Side-chain swaps in a nanobody against a hemerythrin HHE domain protein

The site on the hemerythrin HHE cation binding domain-containing protein posed a problem of mixed chemistry. Its helices displayed hydrophobic side chains among charged ones, so a nanobody had to cover the former without leaving the latter buried and unpaired. All structures and binding outcomes described here were computed, not measured.

Target sequence: MTASTLEMALAFEHIRIRELADPAQQPGAARPDRRHQTDWFYAIAAQHLAAAEDVLLPHVRRLPGGPELVARYVGNAKELERSLRFLKARQYGDSRVQHLQPGRVWQEIGRLLAEHEDLEAEYSRMIGEELGSDDVSALTEKLLSAEEVAPTRAHPYSPHTGTAGRLAHRMWRLADTAWDSAEGRVVPTKYHVHPKRDSALSHYLRGTPMPDEVPDEMPDRPSWE

Starting nanobody, numbered sequentially rather than by an antibody scheme: EVQLVESGGGVVQPGGSLRLSCAASGFTFSSYNMYWYRQAAGIERELIASIPKHDITLYVDSVKGRFTISRDNSENTMYLQMNSLRAEDTGLYYCAAAIFLYPRLLFGEDFDYWGQGTLVTVSS

Computed backbone of the complex, before any changes:
Amino acid sequence: MTASTLEMALAFEHIRIRELADPAQQPGAARPDRRHQTDWFYAIAAQHLAAAEDVLLPHVRRLPGGPELVARYVGNAKELERSLRFLKARQYGDSRVQHLQPGRVWQEIGRLLAEHEDLEAEYSRMIGEELGSDDVSALTEKLLSAEEVAPTRAHPYSPHTGTAGRLAHRMWRLADTAWDSAEGRVVPTKYHVHPKRDSALSHYLRGTPMPDEVPDEMPDRPSWE
Amino acid sequence: EVQLVESGGGVVQPGGSLRLSCAASGFTFSSYNMYWYRQAAGIERELIASIPKHDITLYVDSVKGRFTISRDNSENTMYLQMNSLRAEDTGLYYCAAAIFLYPRLLFGEDFDYWGQGTLVTVSS
């Protein structure tokens, strides 16, 4: 069976995400320091999830068993997003999360990524069987374009689907961009490597909570405990 | 200076075989994902095979089962074994390299390096 353009693009994305999750797989010449590695992984994963929710899930919902697939996908995405926010908070010394073992967080992320990949493989195959090759290629380009402008941070408690989800993603795109600039965060895309140099102050500030990230994260206490 | 140099192209009859090579220099070969592209006259360049630095080869359907991509990191060389060649396989074959698996590579975008191509002609 021939893999569609969408299936191949998702396979490439999944490999890239796993390489960013594991510093040992990252090429030395392109490898950031460990904090930038986690920021790259976090941003790419967050952008992919938001873009897939905006672009792909409307098509998935129309498939046989589609509403259930969407519910499973979004449920897994929210758990993954909670783990990502937890990992970032721990990286910057948030005392609320220092009691948790980093290895267990990465193990949970690995499990959630595996389920994410299985769900996307399943529905992308079904989409590829339904659409002609030109339509699949166009959908794939739409997905990739959406990733480039998607929010760079996880927002597990905001709407994920429908009109509300798309509006929430646009709002968070603006807020995340402003926060990334304030932190000097490097997002590893061919289009957007932030040129700001890291400084001791910038490094220190990246561990501080953001208003929209932490207060909305009161329900995050379970993921931080 | 970075170079990707393809070789092994030529004229072959339908059903024949060729082995293409892509010799790389000027970068850490084992850290890069490597690709073969094909461009026939009047057609956009198309990905035909990929070999990521650590794992799974991917092939487009038209060459699957006939072509085999491989790499030898100790020789800084990627290969494409082409068997059961058809007239439709005629074209320029390019190797390309990218340090990240950007999905836009599927559309021929975002590569770090390209070779200049080697011509394969399948004709009776």

Each variant was compared with the working design, the best sequence up to that point. The CDR3 swap p.Pro103Thr was predicted to bind far more weakly than the starting nanobody. Pro103 had rested against target Ala9, Glu13 and Leu144, whereas the threonine variant could not be placed reliably. Proline restrains the backbone and presents a nonpolar ring, and losing either property may have unsettled the loop.

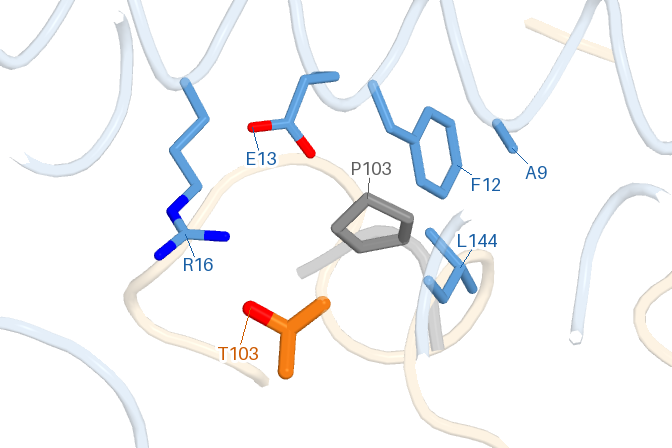
The p.Pro103Thr variant is laid onto the earlier pose near target Ala9, Glu13 and Leu144, with the old side chain gray, the new one orange and target residues blue. Throughout, dashed lines are the polar contacts of just the one model drawn; only those that persist from model to model count as bonds in the text.

With p.Ile99Leu/p.Arg104Tyr, predicted binding was also far weaker. Binder Ile99 had contacted target Pro27, while Arg104 lay against target Leu144, hydrogen-bonded to Ser145 and formed a salt bridge with Glu148. No dependable pose emerged. Removing the positive charge was a plausible cause, although the swaps were not separated.

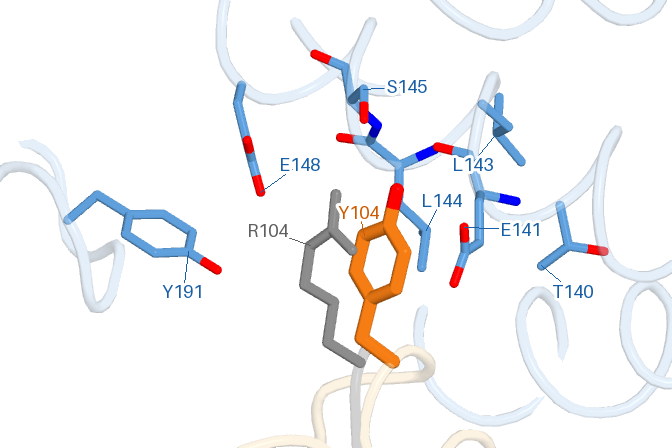
The p.Arg104Tyr swap is overlaid on the earlier pose beside target Leu144, Ser145 and Glu148.

The variant p.Pro52Phe/p.Phe111Ile was predicted to bind more tightly and became the working design. In CDR2, Pro52 had made no lasting contact, but Phe52 reached target Phe12 and Ile15. The pose shifted, bringing binder Leu47 onto target Phe12 and binder Leu58 onto Met8, while CDR3 lost contacts with target Ala9 and Thr140. Binder position 111 had no stable contact in either form, so better hydrophobic coverage by Phe52 was the likelier, though unproven, explanation.

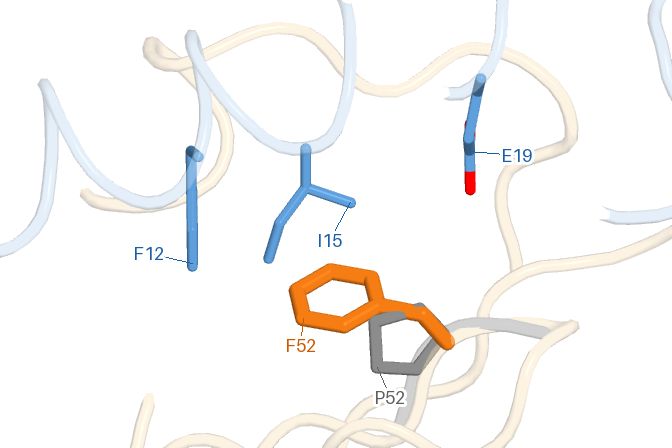
The p.Pro52Phe swap is shown near target Phe12 and Ile15, with the old binder laid onto the new pose.

Introducing p.Phe52Trp/p.Lys53Asp gave a far poorer predicted binder. Phe52 had covered target Phe12 and Ile15, and Lys53 had grazed target Glu19; the variant had no convincing placement. The larger indole may have fitted badly, or the aspartate may have been repelled by Glu19.

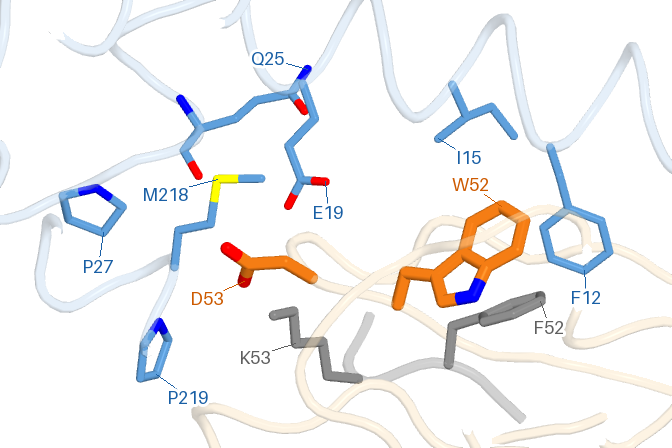
The p.Phe52Trp/p.Lys53Asp swaps appear with target Phe12, Ile15 and Glu19.

Predicted binding was stronger with p.His54Arg/p.Tyr102Ser, and both swaps were carried forward. His54 had only brushed target Glu19, whereas Arg54 lay against target Asp22. Tyr102 had leaned on target Arg16 and Tyr191, while the small Ser102 made only glancing contact with Phe12 and Arg16. In the shifted pose, binder Pro103 gained target Ala9 and Phe12. A positive charge near Asp22, more room for CDR3 to settle, or both could have contributed.

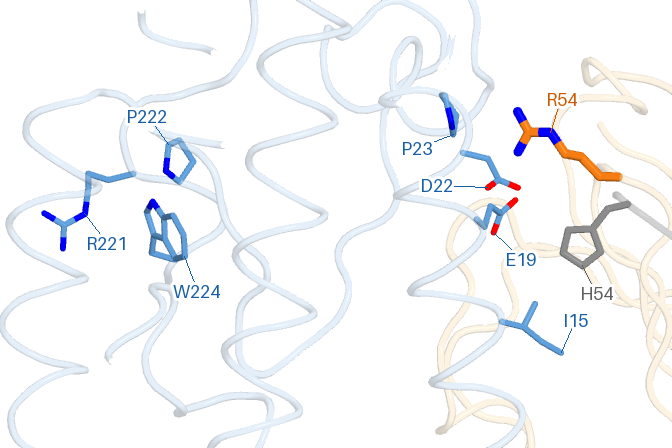
The p.His54Arg swap is drawn near target Glu19 and Asp22.

The pair p.Phe52Tyr/p.Leu58His was predicted to bind far worse. Tyr52 kept target Ile15 but lost Phe12, and His58 merely skimmed target Ala11 and Phe12, where leucine had packed against Met8 and Phe12. Binder Lys53 also lost its salt bridge to target Glu19, and binder Pro103 left Phe12. Both swaps put polar groups beside a hydrophobic patch, where shedding their water was probably costly.

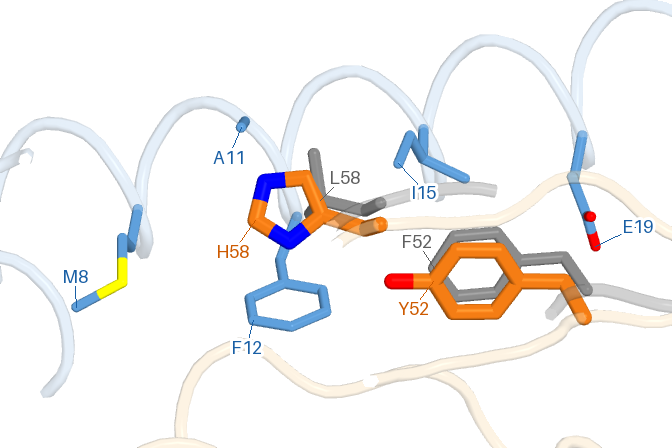
The p.Phe52Tyr/p.Leu58His swaps are shown with target Met8, Ala11, Phe12 and Ile15.

By the model, p.Ser50Tyr/p.Leu58Gln was much less likely to bind. Tyr50 pressed against target Phe12, which serine had scarcely reached, but binder Phe52 lost its contact with that ring. Gln58 gave up target Met8 and Phe12 for a faint contact with Ile15. The tyrosine may have displaced its neighbor, and glutamine may have been too polar to replace leucine.

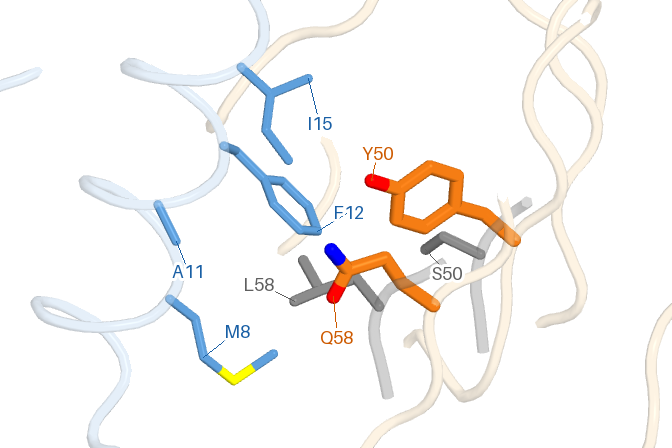
Target Met8, Phe12 and Ile15 are drawn alongside p.Ser50Tyr/p.Leu58Gln.

For p.Phe52Trp/p.Arg104His, predicted binding was much weaker. Trp52 retained target Phe12 and Ile15. His104 kept target Leu144 and hydrogen-bonded to Glu148, but lacked arginine's salt bridges to Glu141 and Glu148 and its hydrogen bond to Ser145. As the pose moved, binder Val60 met target Met8, while binder Lys53 lost its bridge to Glu19 and binder Leu101 left Phe12. A shorter, mostly neutral histidine probably suited the acidic patch poorly, though tryptophan may have shared the blame.

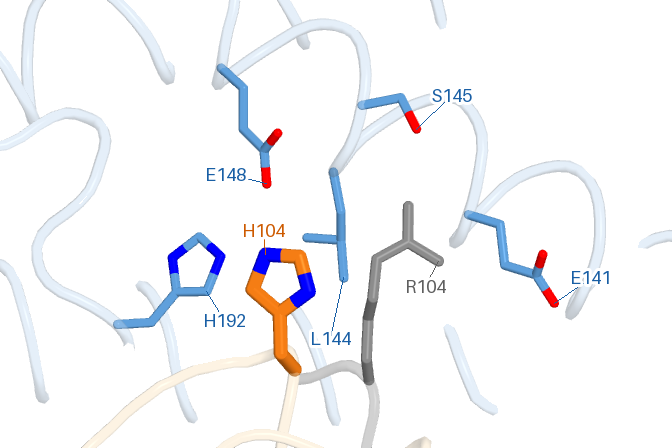
The p.Arg104His swap appears beside target Glu141, Leu144, Ser145 and Glu148.

The swaps p.Phe27Tyr/p.Arg54Tyr left predicted binding about the same and were not retained. Position 27 in CDR1 made no persistent contact with either side chain. Tyr54 met target Asp22 more lightly than arginine had, and binder Lys53 exchanged its salt bridge with target Glu19 for a backbone hydrogen bond. A positive charge at binder position 54 therefore seemed dispensable.

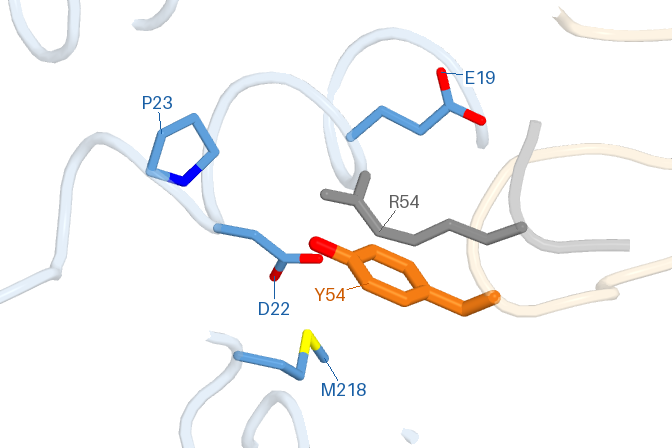
The p.Arg54Tyr swap is shown near target Glu19, Asp22 and Pro23.

Combining p.Phe100Asn/p.Pro103Glu produced a much poorer predicted binder. Phe100 had lightly touched target Arg16, Ile44 and His192, whereas Pro103 had nestled among target Ala9, Phe12, Glu13, Arg16 and Leu144. The variant's pose was too uncertain to interpret. Glutamate would have freed the backbone and put a like charge near Glu13, but the asparagine could also have mattered.

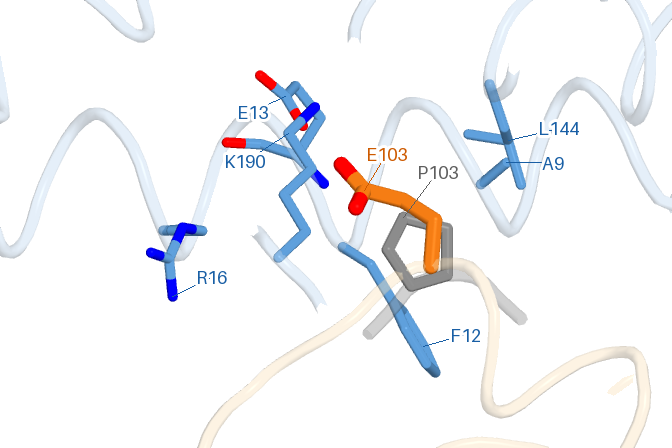
The p.Pro103Glu swap is drawn among target Ala9, Phe12, Glu13, Arg16 and Leu144.

The variant p.Gly26Tyr/p.Ile99Val was predicted to bind about as well as the working design, which was kept. Binder position 26 formed no stable contact before or after. Ile99 had lain against target Leu205 in this pose, while Val99 just reached target Leu201. The salt bridge from binder Lys53 to target Glu19 also disappeared, suggesting that neither it nor the Leu205 contact was essential.

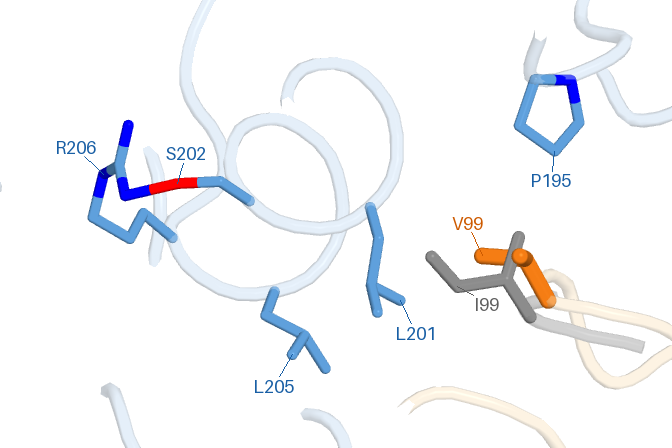
The p.Ile99Val swap appears with target Leu201 and Leu205.

With p.Ser50Val/p.Leu106Trp, the nanobody was predicted to bind far more weakly. Ser50 had been at the edge of target Phe12, and Leu106 had fitted against target Met8, Ala9 and Phe12. No reliable pose remained. Tryptophan may have been too bulky so close to the helix, although a branched valine could also have crowded the interface.

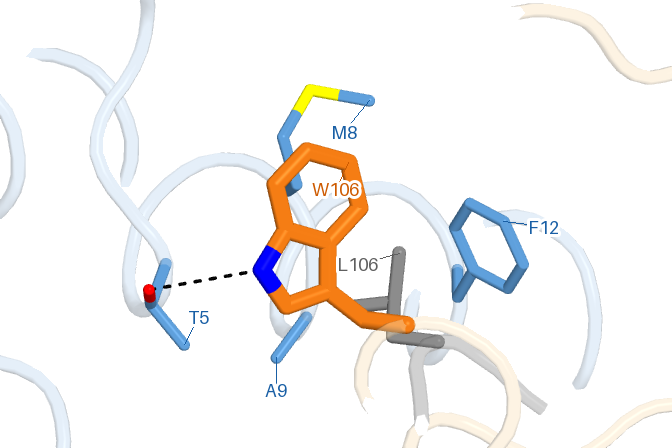
Target Thr5, Met8, Ala9 and Phe12 are shown around p.Leu106Trp.

The single swap p.Leu101Val was predicted to bind better and entered the working design. Valine kept leucine's packing against target Phe12, Ile15 and Arg16, though a backbone hydrogen bond to Arg16 was lost. The pose adjusted so that target Phe12 gained binder Tyr35 and lost binder Pro103. The contacts did not clearly explain the gain; a compact, beta-branched side chain may have steadied the loop.

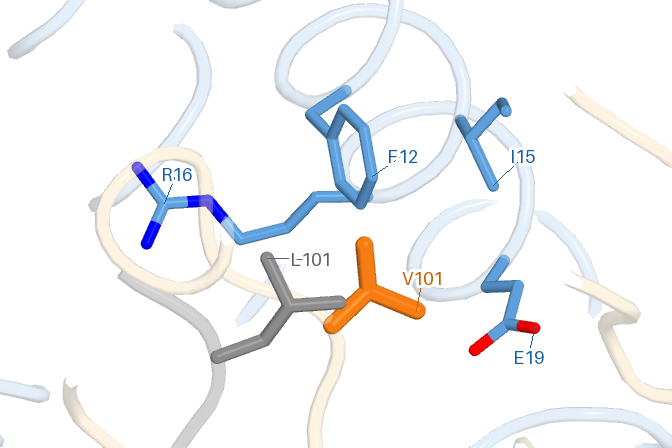
The p.Leu101Val swap is drawn beside target Phe12, Ile15 and Arg16.

Predicted binding was essentially unchanged by p.Tyr35Asn/p.Asp112Asn, which was not adopted. Asn35 lost tyrosine's contact with target Phe12, but binder Ser50 and Pro103 moved against that ring as the pose shifted, perhaps compensating. Neither residue at binder position 112 engaged the target consistently.

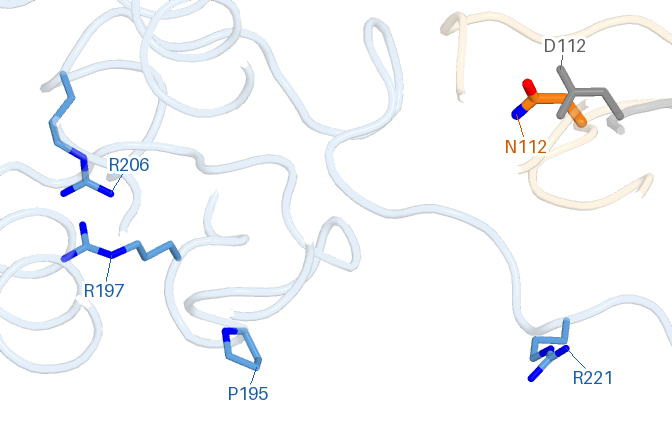
The p.Asp112Asn swap is shown with target Arg197, Arg206 and Arg221.

The swap p.Pro103Phe made the nanobody far less likely to bind, by the model. Phenylalanine kept target Glu13 and Leu144 but lost proline's contacts with Ala9 and Arg16, and in the altered pose binder Arg104 came away from target Leu144. Hydrophobicity alone thus appeared insufficient here, pointing to proline's small size or backbone restraint.

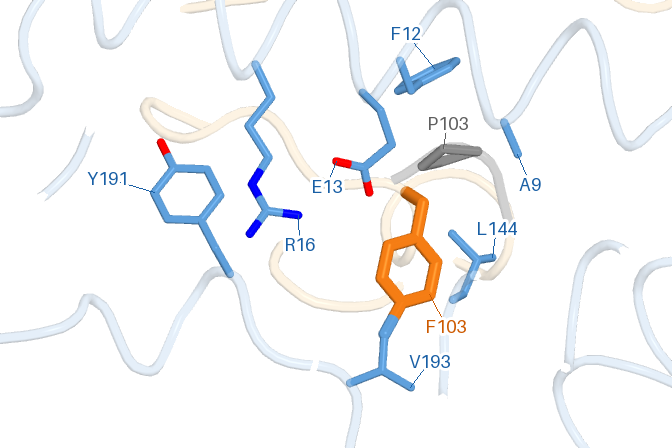
The p.Pro103Phe swap appears among target Ala9, Glu13, Arg16 and Leu144.

The best design overall carried p.Pro52Phe/p.His54Arg/p.Leu101Val/p.Tyr102Ser/p.Phe111Ile. It was predicted to bind far more tightly than the starting nanobody, and its interface was modelled with confidence.

Final sequence: EVQLVESGGGVVQPGGSLRLSCAASGFTFSSYNMYWYRQAAGIERELIASIFKRDITLYVDSVKGRFTISRDNSENTMYLQMNSLRAEDTGLYYCAAAIFVSPRLLFGEDIDYWGQGTLVTVSS

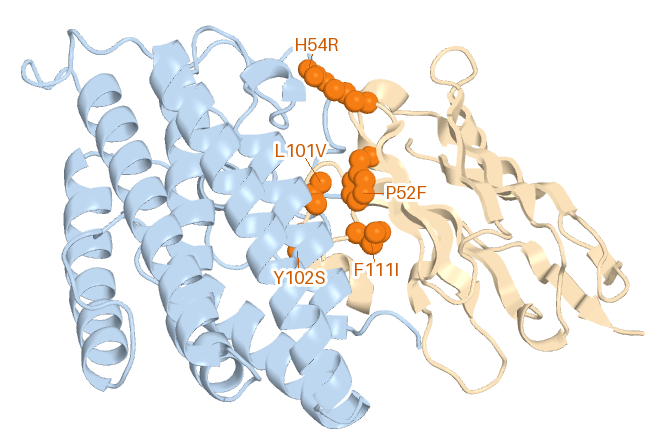
The whole final complex is shown with the target pale blue, the binder pale orange and the side chains that differ from the start as orange spheres.

Overall, the predictions favored a binder that enclosed target Phe12 and Ile15 in nonpolar side chains, chiefly Phe52, Leu58 and a compact Val101, with Leu47 and Leu105 alongside. In CDR3 they favored Pro103, with Leu106 against target Met8 and Ala9 and a long, cationic Arg104 bridging target Glu141 and Glu148. Binder Lys53 and Arg54 paired with target Glu19 and Asp22, but those interactions appeared more negotiable, as did the side chains at binder positions 35 and 99. The clearest thing to avoid was replacing Pro103. On the less direct evidence of paired swaps, the predictions also disfavored polar groups at binder positions 52 and 58, added bulk at 50, 52 and 106, an acid at 53, and loss of the positive charge at 104.